# A minibinder against the phosphatase domain of PNKP

The starting design was a 71-residue minibinder that lay against its target with two helices and the loop following the first of them. The target was a polynucleotide kinase PNKP phosphatase domain-containing protein, possibly a single domain of it. All structures and outcomes here were computed by a prediction model, and none was checked by experiment.

Target sequence: MNRKYIYIFDLDGTLSDGTHRLHLLPKKDLHLTESWTAFNMAAGDDAPIEDTIAVLNALSSGNRVIIILTGRSDEARSITQKWLSDHGVQYDYLIMRRASDNRKDTVIKEEELRKIGLDRIVAAWDDSPNVIAHFRSLGITTYQVCDYGDNLQDHLKSHGVDK

Starting binder sequence: DPDRPLTPEELADFVEFLRDNGQEEKNGYRVNPDGTFTLLDTRRVLRTFQFFADYKGVPFEAVKRAFRALQ

Predicted structure:
């Protein structure tokens, strides 16, 4: 059956606000997932982005599948799951970057979306302009959660998605 | 072949998926400390089996049989 029923949400900058941990961003070897460990493992104190969580929760039902698809390393899986639970995020599945995978966010996310089935996806939510453009090039309706303009793309969100 | 079993690699992937997505029993099963699983809600767990079967390109019936063996 070729029915659309899957909803994709990014995590960092879409559901969670990691500005409190910017000082932990890697200063070198940004292409290596291991360089991000301190940053990723501090995510337990992130503030919720309540408006996006409200949208996700409004979609939650037995007829829709809500997947959180993040470039955050799965070494942070336990703290991520606790954070999602603490903030009442009503998702179905959490798909994270494998800690050993150093590929760009667009590459790992496209790979996962193709396994999910591009023709089953209703829409995606993301804050990264690079990811948004890439998802749209795959034919996926994609909503931009935040518009950083020219000033903030490379500071917080670019490290989480293409840095 | 809908009757084929999961390969060892597919079974390992299924077990990992169940562990990763069983928090707070939200998908109709409990992750037990001994590595087994308890069925709590048939409708929800069947949705999870169908999702996994589609996601990995494996037979739905093989996923069901694997879960029974993991209980």
């Amino acid at each position: 059956m070729n029915r659309k029923y899957i909803y994709i949400f990014d995590l960092d900058g879409t559901l969670s606000d990691g500005t409190h941990r910017l000082h932990l961003l890697p200063k070198k070897d940004l292409h290596l997932t291991e360089s991000w460990t301190a940053f990723n493992m501090a995510a337990g104190d992130d503030a919720p982005i309540e408006d996006t969580i409200a949208v996700l929760n409004a979609l939650s039902s037995g007829n829709r599948v809500i997947i959180i698809l993040t470039g955050r390393s799965d070494e942070a899986r336990s703290i991520t799951q606790k954070w999602l639970s603490d903030h009442g995020v009503q998702y179905d599945y959490l798909i994270m970057r494998r800690a050993s995978d150093n590929r760009k966010d667009t590459v790992i996310k496209e790979e996962e979306l193709r396994k999910i089935g591009l023709d089953r996806i209703v829409a995606a939510w993301d804050d990264s302009p690079n990811v948004i453009a890439h998802f749209r090039s795959l034919g996926i309706t994609t909503y931009q959660v935040c518009d950083y303009g020219d000033n903030l793309q490379d500071h917080l969100k670019s490290h989480g998605v293409d840095k | 072949d809908p009757d084929r079993p999961l390969t060892p690699e597919e079974l390992a992937d299924f077990v990992e998926f169940l562990r990763d997505n069983g928090q707070e029993e939200k998908n109709g099963y409990r992750v037990n400390p001994d590595g087994t699983f308890t069925l709590l809600d048939t409708r929800r767990v069947l949705r999870t089996f169908q999702f996994f079967a589609d996601y990995k390109g494996v037979p739905f019936e093989a996923v069901k049989r694997a879960f029974r063996a993991l209980q």

On the binder's first helix, Glu16 and Asp20 formed salt bridges with the target's Arg98 and Arg77, while Phe17 and Asn21 rested against the target's Tyr93. The loop ran past target residues 81 to 93. On the second helix, Phe51 covered the target's Val65, Ile67 and Tyr93, Asp54 paired with its Arg120, and Tyr55 reached toward its Glu112.

Each variant was built from, and compared with, the working design, meaning the best one found up to that point.

## The two helices

The first variant put leucine in place of Phe14 and threonine in place of Val15, first-helix residues with no lasting contact with the target. The pair was predicted to stabilize binding and entered the working design. Neither new side chain engaged the target, although the binder's Gln23 gained a hydrogen bond to the backbone of the target's Gln81. The effect was presumably indirect, and neither substitution could be credited alone.

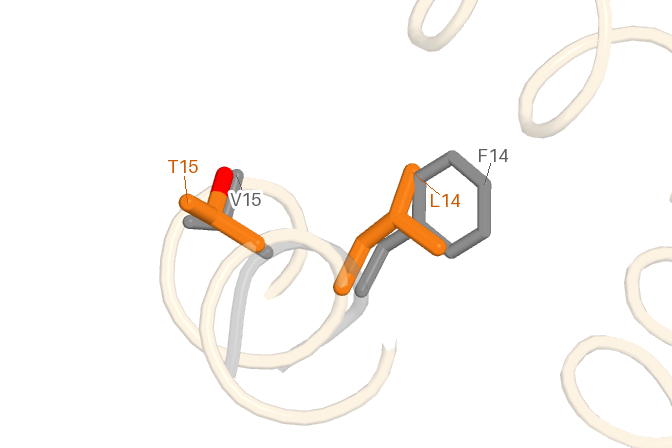
Leucine in place of Phe14 and threonine in place of Val15, with no target residue near enough to draw; close-ups show old side chains in gray, new ones in orange and target residues in blue. These views use one predicted model apiece and draw its polar contacts as dashes; the text goes by what most predictions agree on, which may be fewer bonds.

Next came phenylalanine in place of Tyr55, whose ring lay against the target's Ile95, Glu112, Lys115 and Ile116 and whose hydroxyl bonded to Glu112. Predicted binding was far weaker than for the working design, so tyrosine stayed. Phenylalanine still touched Ile95, Lys115 and Ile116 but lost Glu112. Since the two residues differ only by the hydroxyl, its hydrogen bond to the carboxylate probably mattered a great deal.

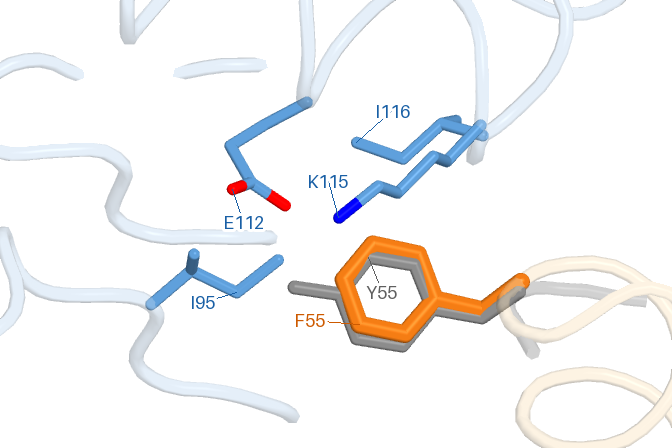
Phenylalanine in place of Tyr55, with the target's Ile95, Glu112, Lys115 and Ile116.

## The loop after the first helix

The binder was then given methionine in place of Glu24, which had been hydrogen-bonded to the target's Ser85. Its computed affinity fell, and the substitution was dropped. Methionine settled against the target's Tyr91, and the binder's Gln23 lost its bond to Gln81 as nearby contacts rearranged. The new nonpolar contact apparently did not repay the polar ones given up.

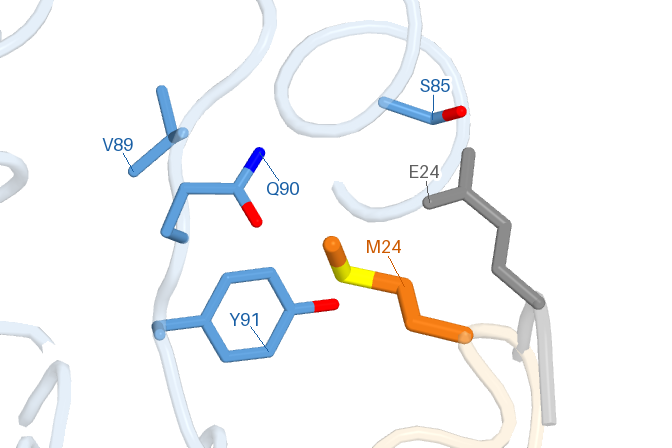
Methionine in place of Glu24, with the target's Ser85, Val89, Gln90 and Tyr91.

Another variant carried alanine in place of Gly22, which had no steady partner on the target. Predicted binding improved, and alanine was carried forward. It made no steady contact either, but the neighbouring Gln23 left the target's Gln81, lay against Tyr91 and hydrogen-bonded to the backbone of Tyr91 and Asp92. Alanine allows fewer backbone conformations than glycine, so it may have favored a loop shape that presented Gln23 better.

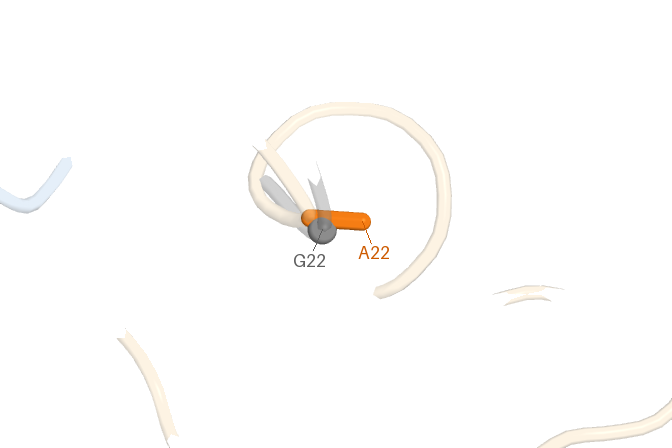
Alanine in place of Gly22, with no target residue near enough to draw.

Glutamate in place of Gln23 altered the residue now bonded to the backbone of the target's Tyr91 and Asp92. The prediction was strongly destabilizing for binding, and glutamine was retained. Glutamate lost those bonds and touched Gln81 instead, while the binder's Lys26 lost its salt bridge to Asp92. Unlike an amide, a carboxylate cannot donate hydrogen bonds to backbone carbonyls, and its charge was probably unwelcome near Asp92.

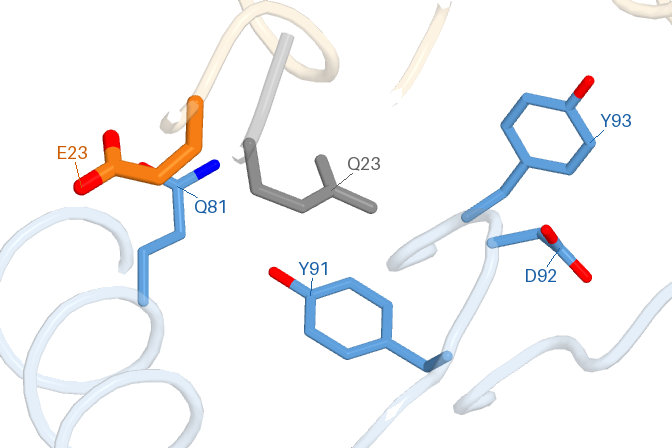
Glutamate in place of Gln23, with the target's Gln81, Tyr91, Asp92 and Tyr93.

## The second helix

Valine in place of Phe51 changed a side chain that sat against the target's Ile67, Tyr93 and Ile116. Modelled binding strength was far below that of the working design, which kept phenylalanine. The variant could not be placed reliably on the target, so its contacts were unknown. Valine was plausibly too small to cover the hydrophobic patch that the ring had fitted.

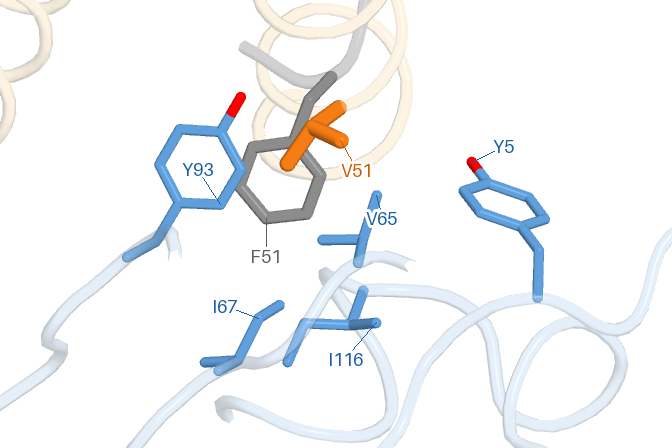
Valine in place of Phe51, with the target's Tyr5, Val65, Ile67, Tyr93 and Ile116.

Glutamate in place of Asp54 came together with arginine in place of Tyr55. The aspartate had paired with the target's Arg120, and the tyrosine had bonded to Glu112 while lying against Ile95, Lys115 and Ile116. Predicted affinity dropped sharply, and neither substitution was kept. Glu54 preserved the salt bridge and added a hydrogen bond to the target's Tyr5, while Arg55 formed a salt bridge with Glu112 but lost Ile116. Charge pairing may have been a poor exchange for the aromatic ring, though the two effects could not be separated.

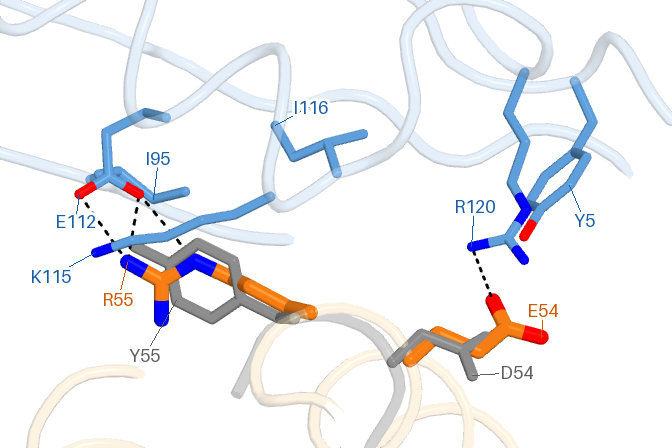
Glutamate in place of Asp54 and arginine in place of Tyr55, with the target's Tyr5, Ile95, Glu112, Lys115, Ile116 and Arg120.

Leucine in place of Phe51 was another change to the residue facing the target's Ile67, Tyr93 and Ile116. A severe impairment of binding was predicted, and the variant was set aside. The model found no trustworthy arrangement for the complex. Leucine is hydrophobic and comfortable in helices, which suggested that the site also needed the size and flat shape of the phenyl ring.

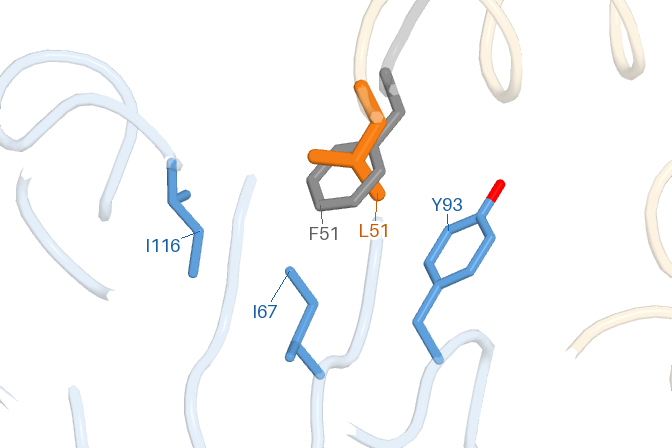
Leucine in place of Phe51, with the target's Ile67, Tyr93 and Ile116.

With glutamate in place of Tyr55, the substitution again fell on the hydrogen-bond partner of the target's Glu112. It was computed to be strongly destabilizing for binding and was discarded. The binder's position became uncertain. In the earlier arrangement, glutamate would have brought a negative charge toward Glu112 and removed the ring from Ile95 and Ile116, both likely penalties.

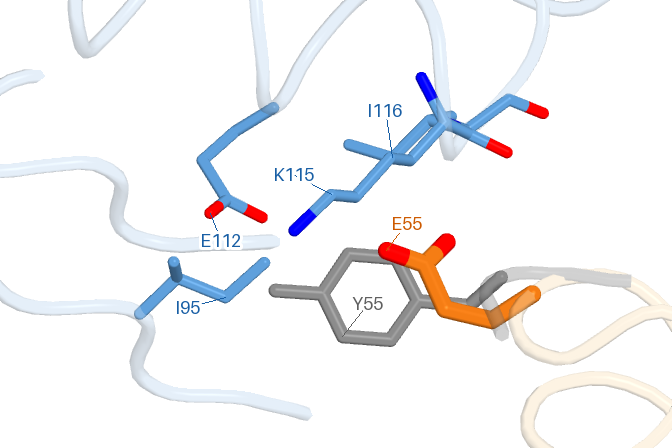
Glutamate in place of Tyr55, with the target's Ile95, Glu112, Lys115 and Ile116.

Lysine in place of Arg44 kept the positive charge at a position that made no persistent contact with the target. Predicted binding was stronger, and this variant became the working design. Lysine also stayed clear of the target, while the binder's Phe51 exchanged its contact with Ile116 for one with Val65. The contacts did not explain the gain.

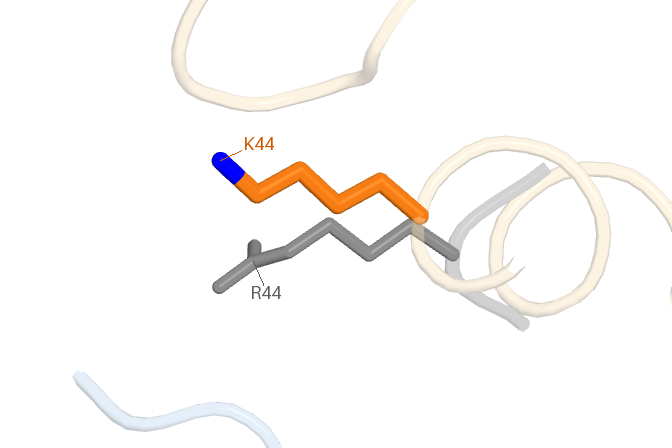
Lysine in place of Arg44, with no target residue near enough to draw.

## Around the target's Asp92 and Glu112

The binder next received leucine in place of Asn27, a loop residue hydrogen-bonded to the backbone of the target's Asp92. Its modelled affinity rose, and leucine was adopted. The new side chain lay against Asp92 and Tyr93, while the binder's Arg47 lost its salt bridge to Asp92 and Phe51 lost touch with Val65. Nonpolar contact beside the Tyr93 ring seemed to outweigh the lost polar bonds, perhaps because water competes readily for such bonds.

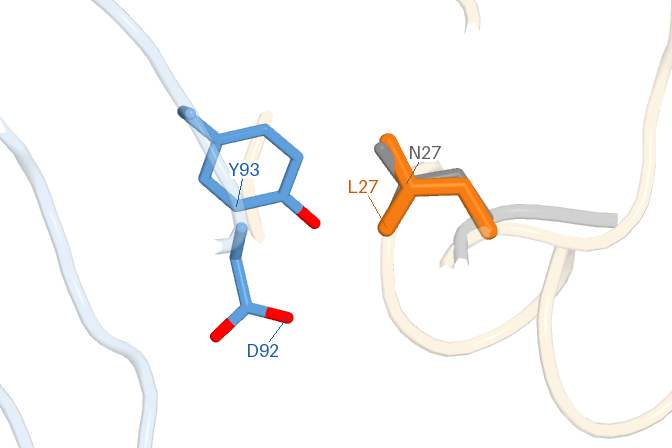
Leucine in place of Asn27, with the target's Asp92 and Tyr93.

Asparagine in place of Gln23 was combined with lysine in place of Tyr55. The old residues had bonded, respectively, to the backbone of the target's Tyr91 and Asp92 and to the side chain of its Glu112. Predicted binding suffered heavily, and both substitutions were rejected. No dependable binding geometry emerged. Asparagine may have been too short to reach the backbone, and lysine lacked tyrosine's ring, but either or both could have caused the loss.

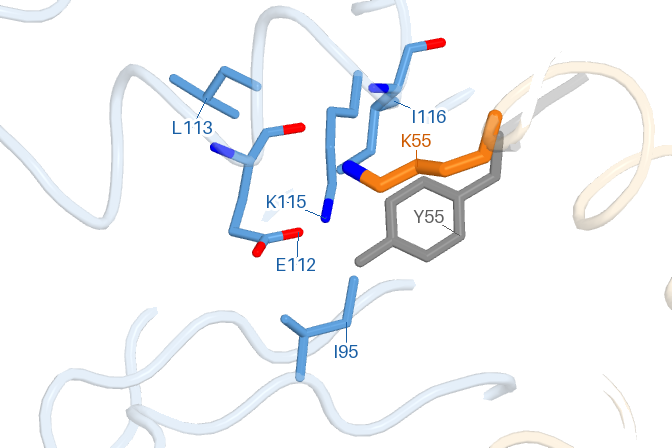
Lysine in place of Tyr55, with the variant laid onto the earlier design's pose beside the target's Ile95, Glu112, Leu113, Lys115 and Ile116.

Arginine in place of Gln23 changed the same loop residue, with its backbone bonds to the target's Tyr91 and Asp92, on its own. The computed effect on binding was destabilizing, so glutamine remained. Arginine kept those bonds and added another to the Tyr91 side chain, while the binder's Lys26 shifted its contacts around Gln90 and Asp92. The contacts offered no clear reason for the decline, though ordering a longer, more flexible side chain may have carried a cost.

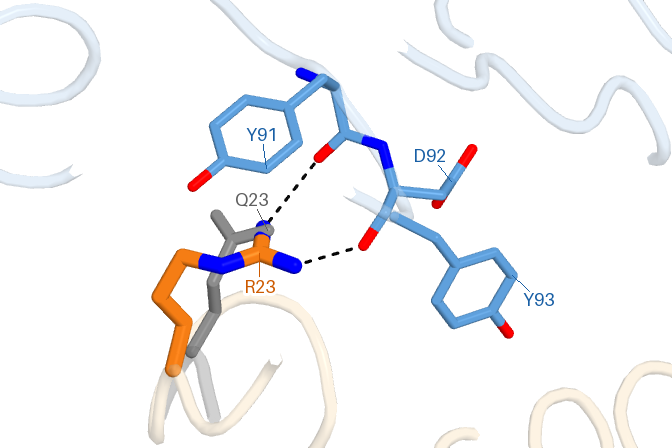
Arginine in place of Gln23, with the target's Tyr91, Asp92 and Tyr93.

## Facing the target's Ile67 and Lys115

Isoleucine in place of Phe51 replaced the ring that now rested on the target's Ile67 and Tyr93. Predicted binding was much weaker than for the working design, and the variant went no further. As with valine and leucine, the model could not settle on a placement, further suggesting that a branched aliphatic side chain did not fit this patch.

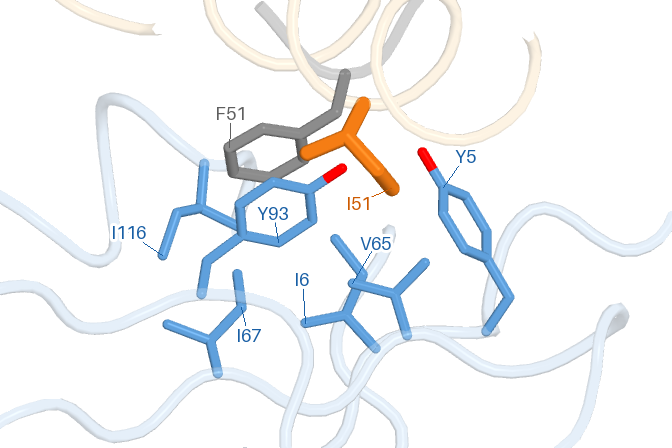
Isoleucine in place of Phe51, with the target's Tyr5, Ile6, Val65, Ile67, Tyr93 and Ile116.

Tryptophan in place of Phe51 offered the same Ile67 and Tyr93 surface a different aromatic group. Computed affinity fell steeply, and phenylalanine stayed. Tryptophan kept both contacts and also reached the target's Val65, so missing contacts were not the explanation. The bulkier indole may have fitted awkwardly, which would agree with a site matched to phenylalanine's size and shape.

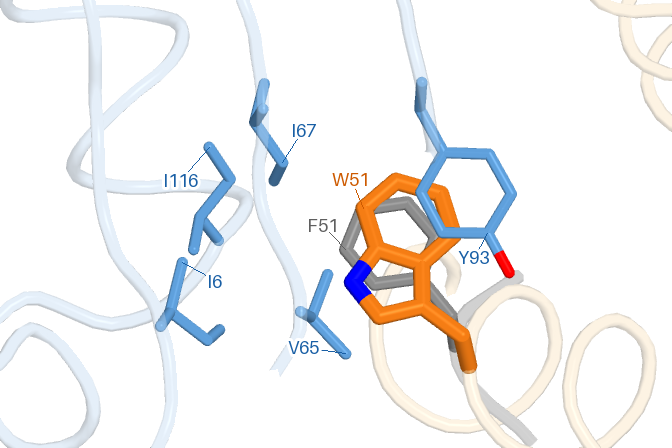
Tryptophan in place of Phe51, with the target's Ile6, Val65, Ile67, Tyr93 and Ile116.

Arginine in place of Lys56 altered a second-helix residue whose positive charge sat near the target's Lys115. There was essentially no net effect on predicted binding, and the working design kept lysine. Arginine lay near both Lys115 and Arg98 of the target, and the binder's Phe51 regained Val65. Exchanging one cation for another presumably left the repulsion much as it was.

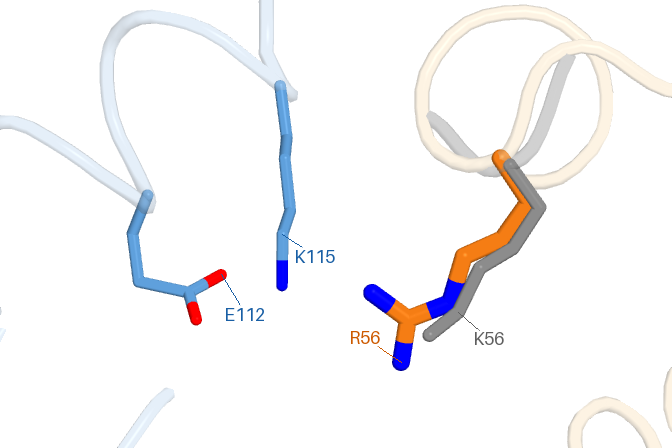
Arginine in place of Lys56, with the target's Glu112 and Lys115.

## What this surface asks of a binder

The best design overall carried Leu14, Thr15, Ala22, Leu27 and Lys44. It was predicted to bind far better than the starting design, with a confidently modelled interface.

Final binder sequence: DPDRPLTPEELADLTEFLRDNAQEEKLGYRVNPDGTFTLLDTRKVLRTFQFFADYKGVPFEAVKRAFRALQ

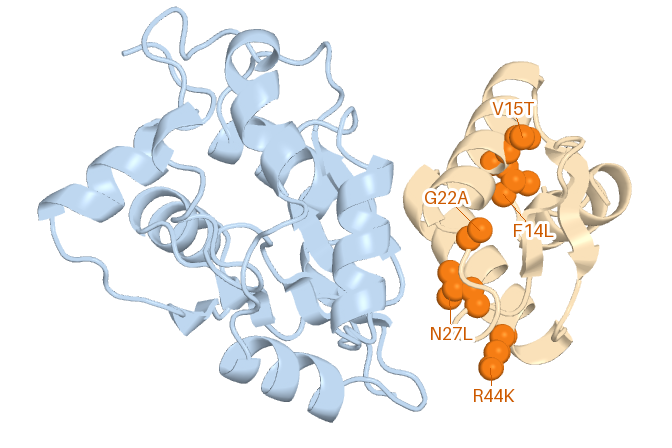
The whole final complex, with the target in pale blue, the binder in pale orange and the side chains that differ from the start as orange spheres.

The predictions favored nonpolar cover around the target's Tyr93, supplied by the binder's Phe17, Leu27 and Phe51, with Asn21 and Thr48 alongside. Position 51 called for phenylalanine, since smaller aliphatic residues and the larger tryptophan all fared far worse. Position 55 called for tyrosine, with a ring for the target's Ile95 and Ile116 and a hydroxyl for its Glu112.

In the loop, the predictions favored alanine over glycine at 22, a neutral glutamine at 23 to bond with the backbone of the target's Tyr91 and Asp92, and glutamate over methionine at 24. The binder's Glu16, Asp20 and Asp54 paired with the target's Arg98, Arg77 and Arg120, and its Lys26 with Asp92, although none was tested alone. Substitutions without direct contacts, at 14 and 15 together and at 44, also helped in the model.

The predictions argued against reshaping the ring at 51, removing the hydroxyl or ring at 55, and placing either charge at 23. They also cautioned against judging a substitution by its added contacts, since Trp51 and Arg23 each gained contacts while predicted binding declined.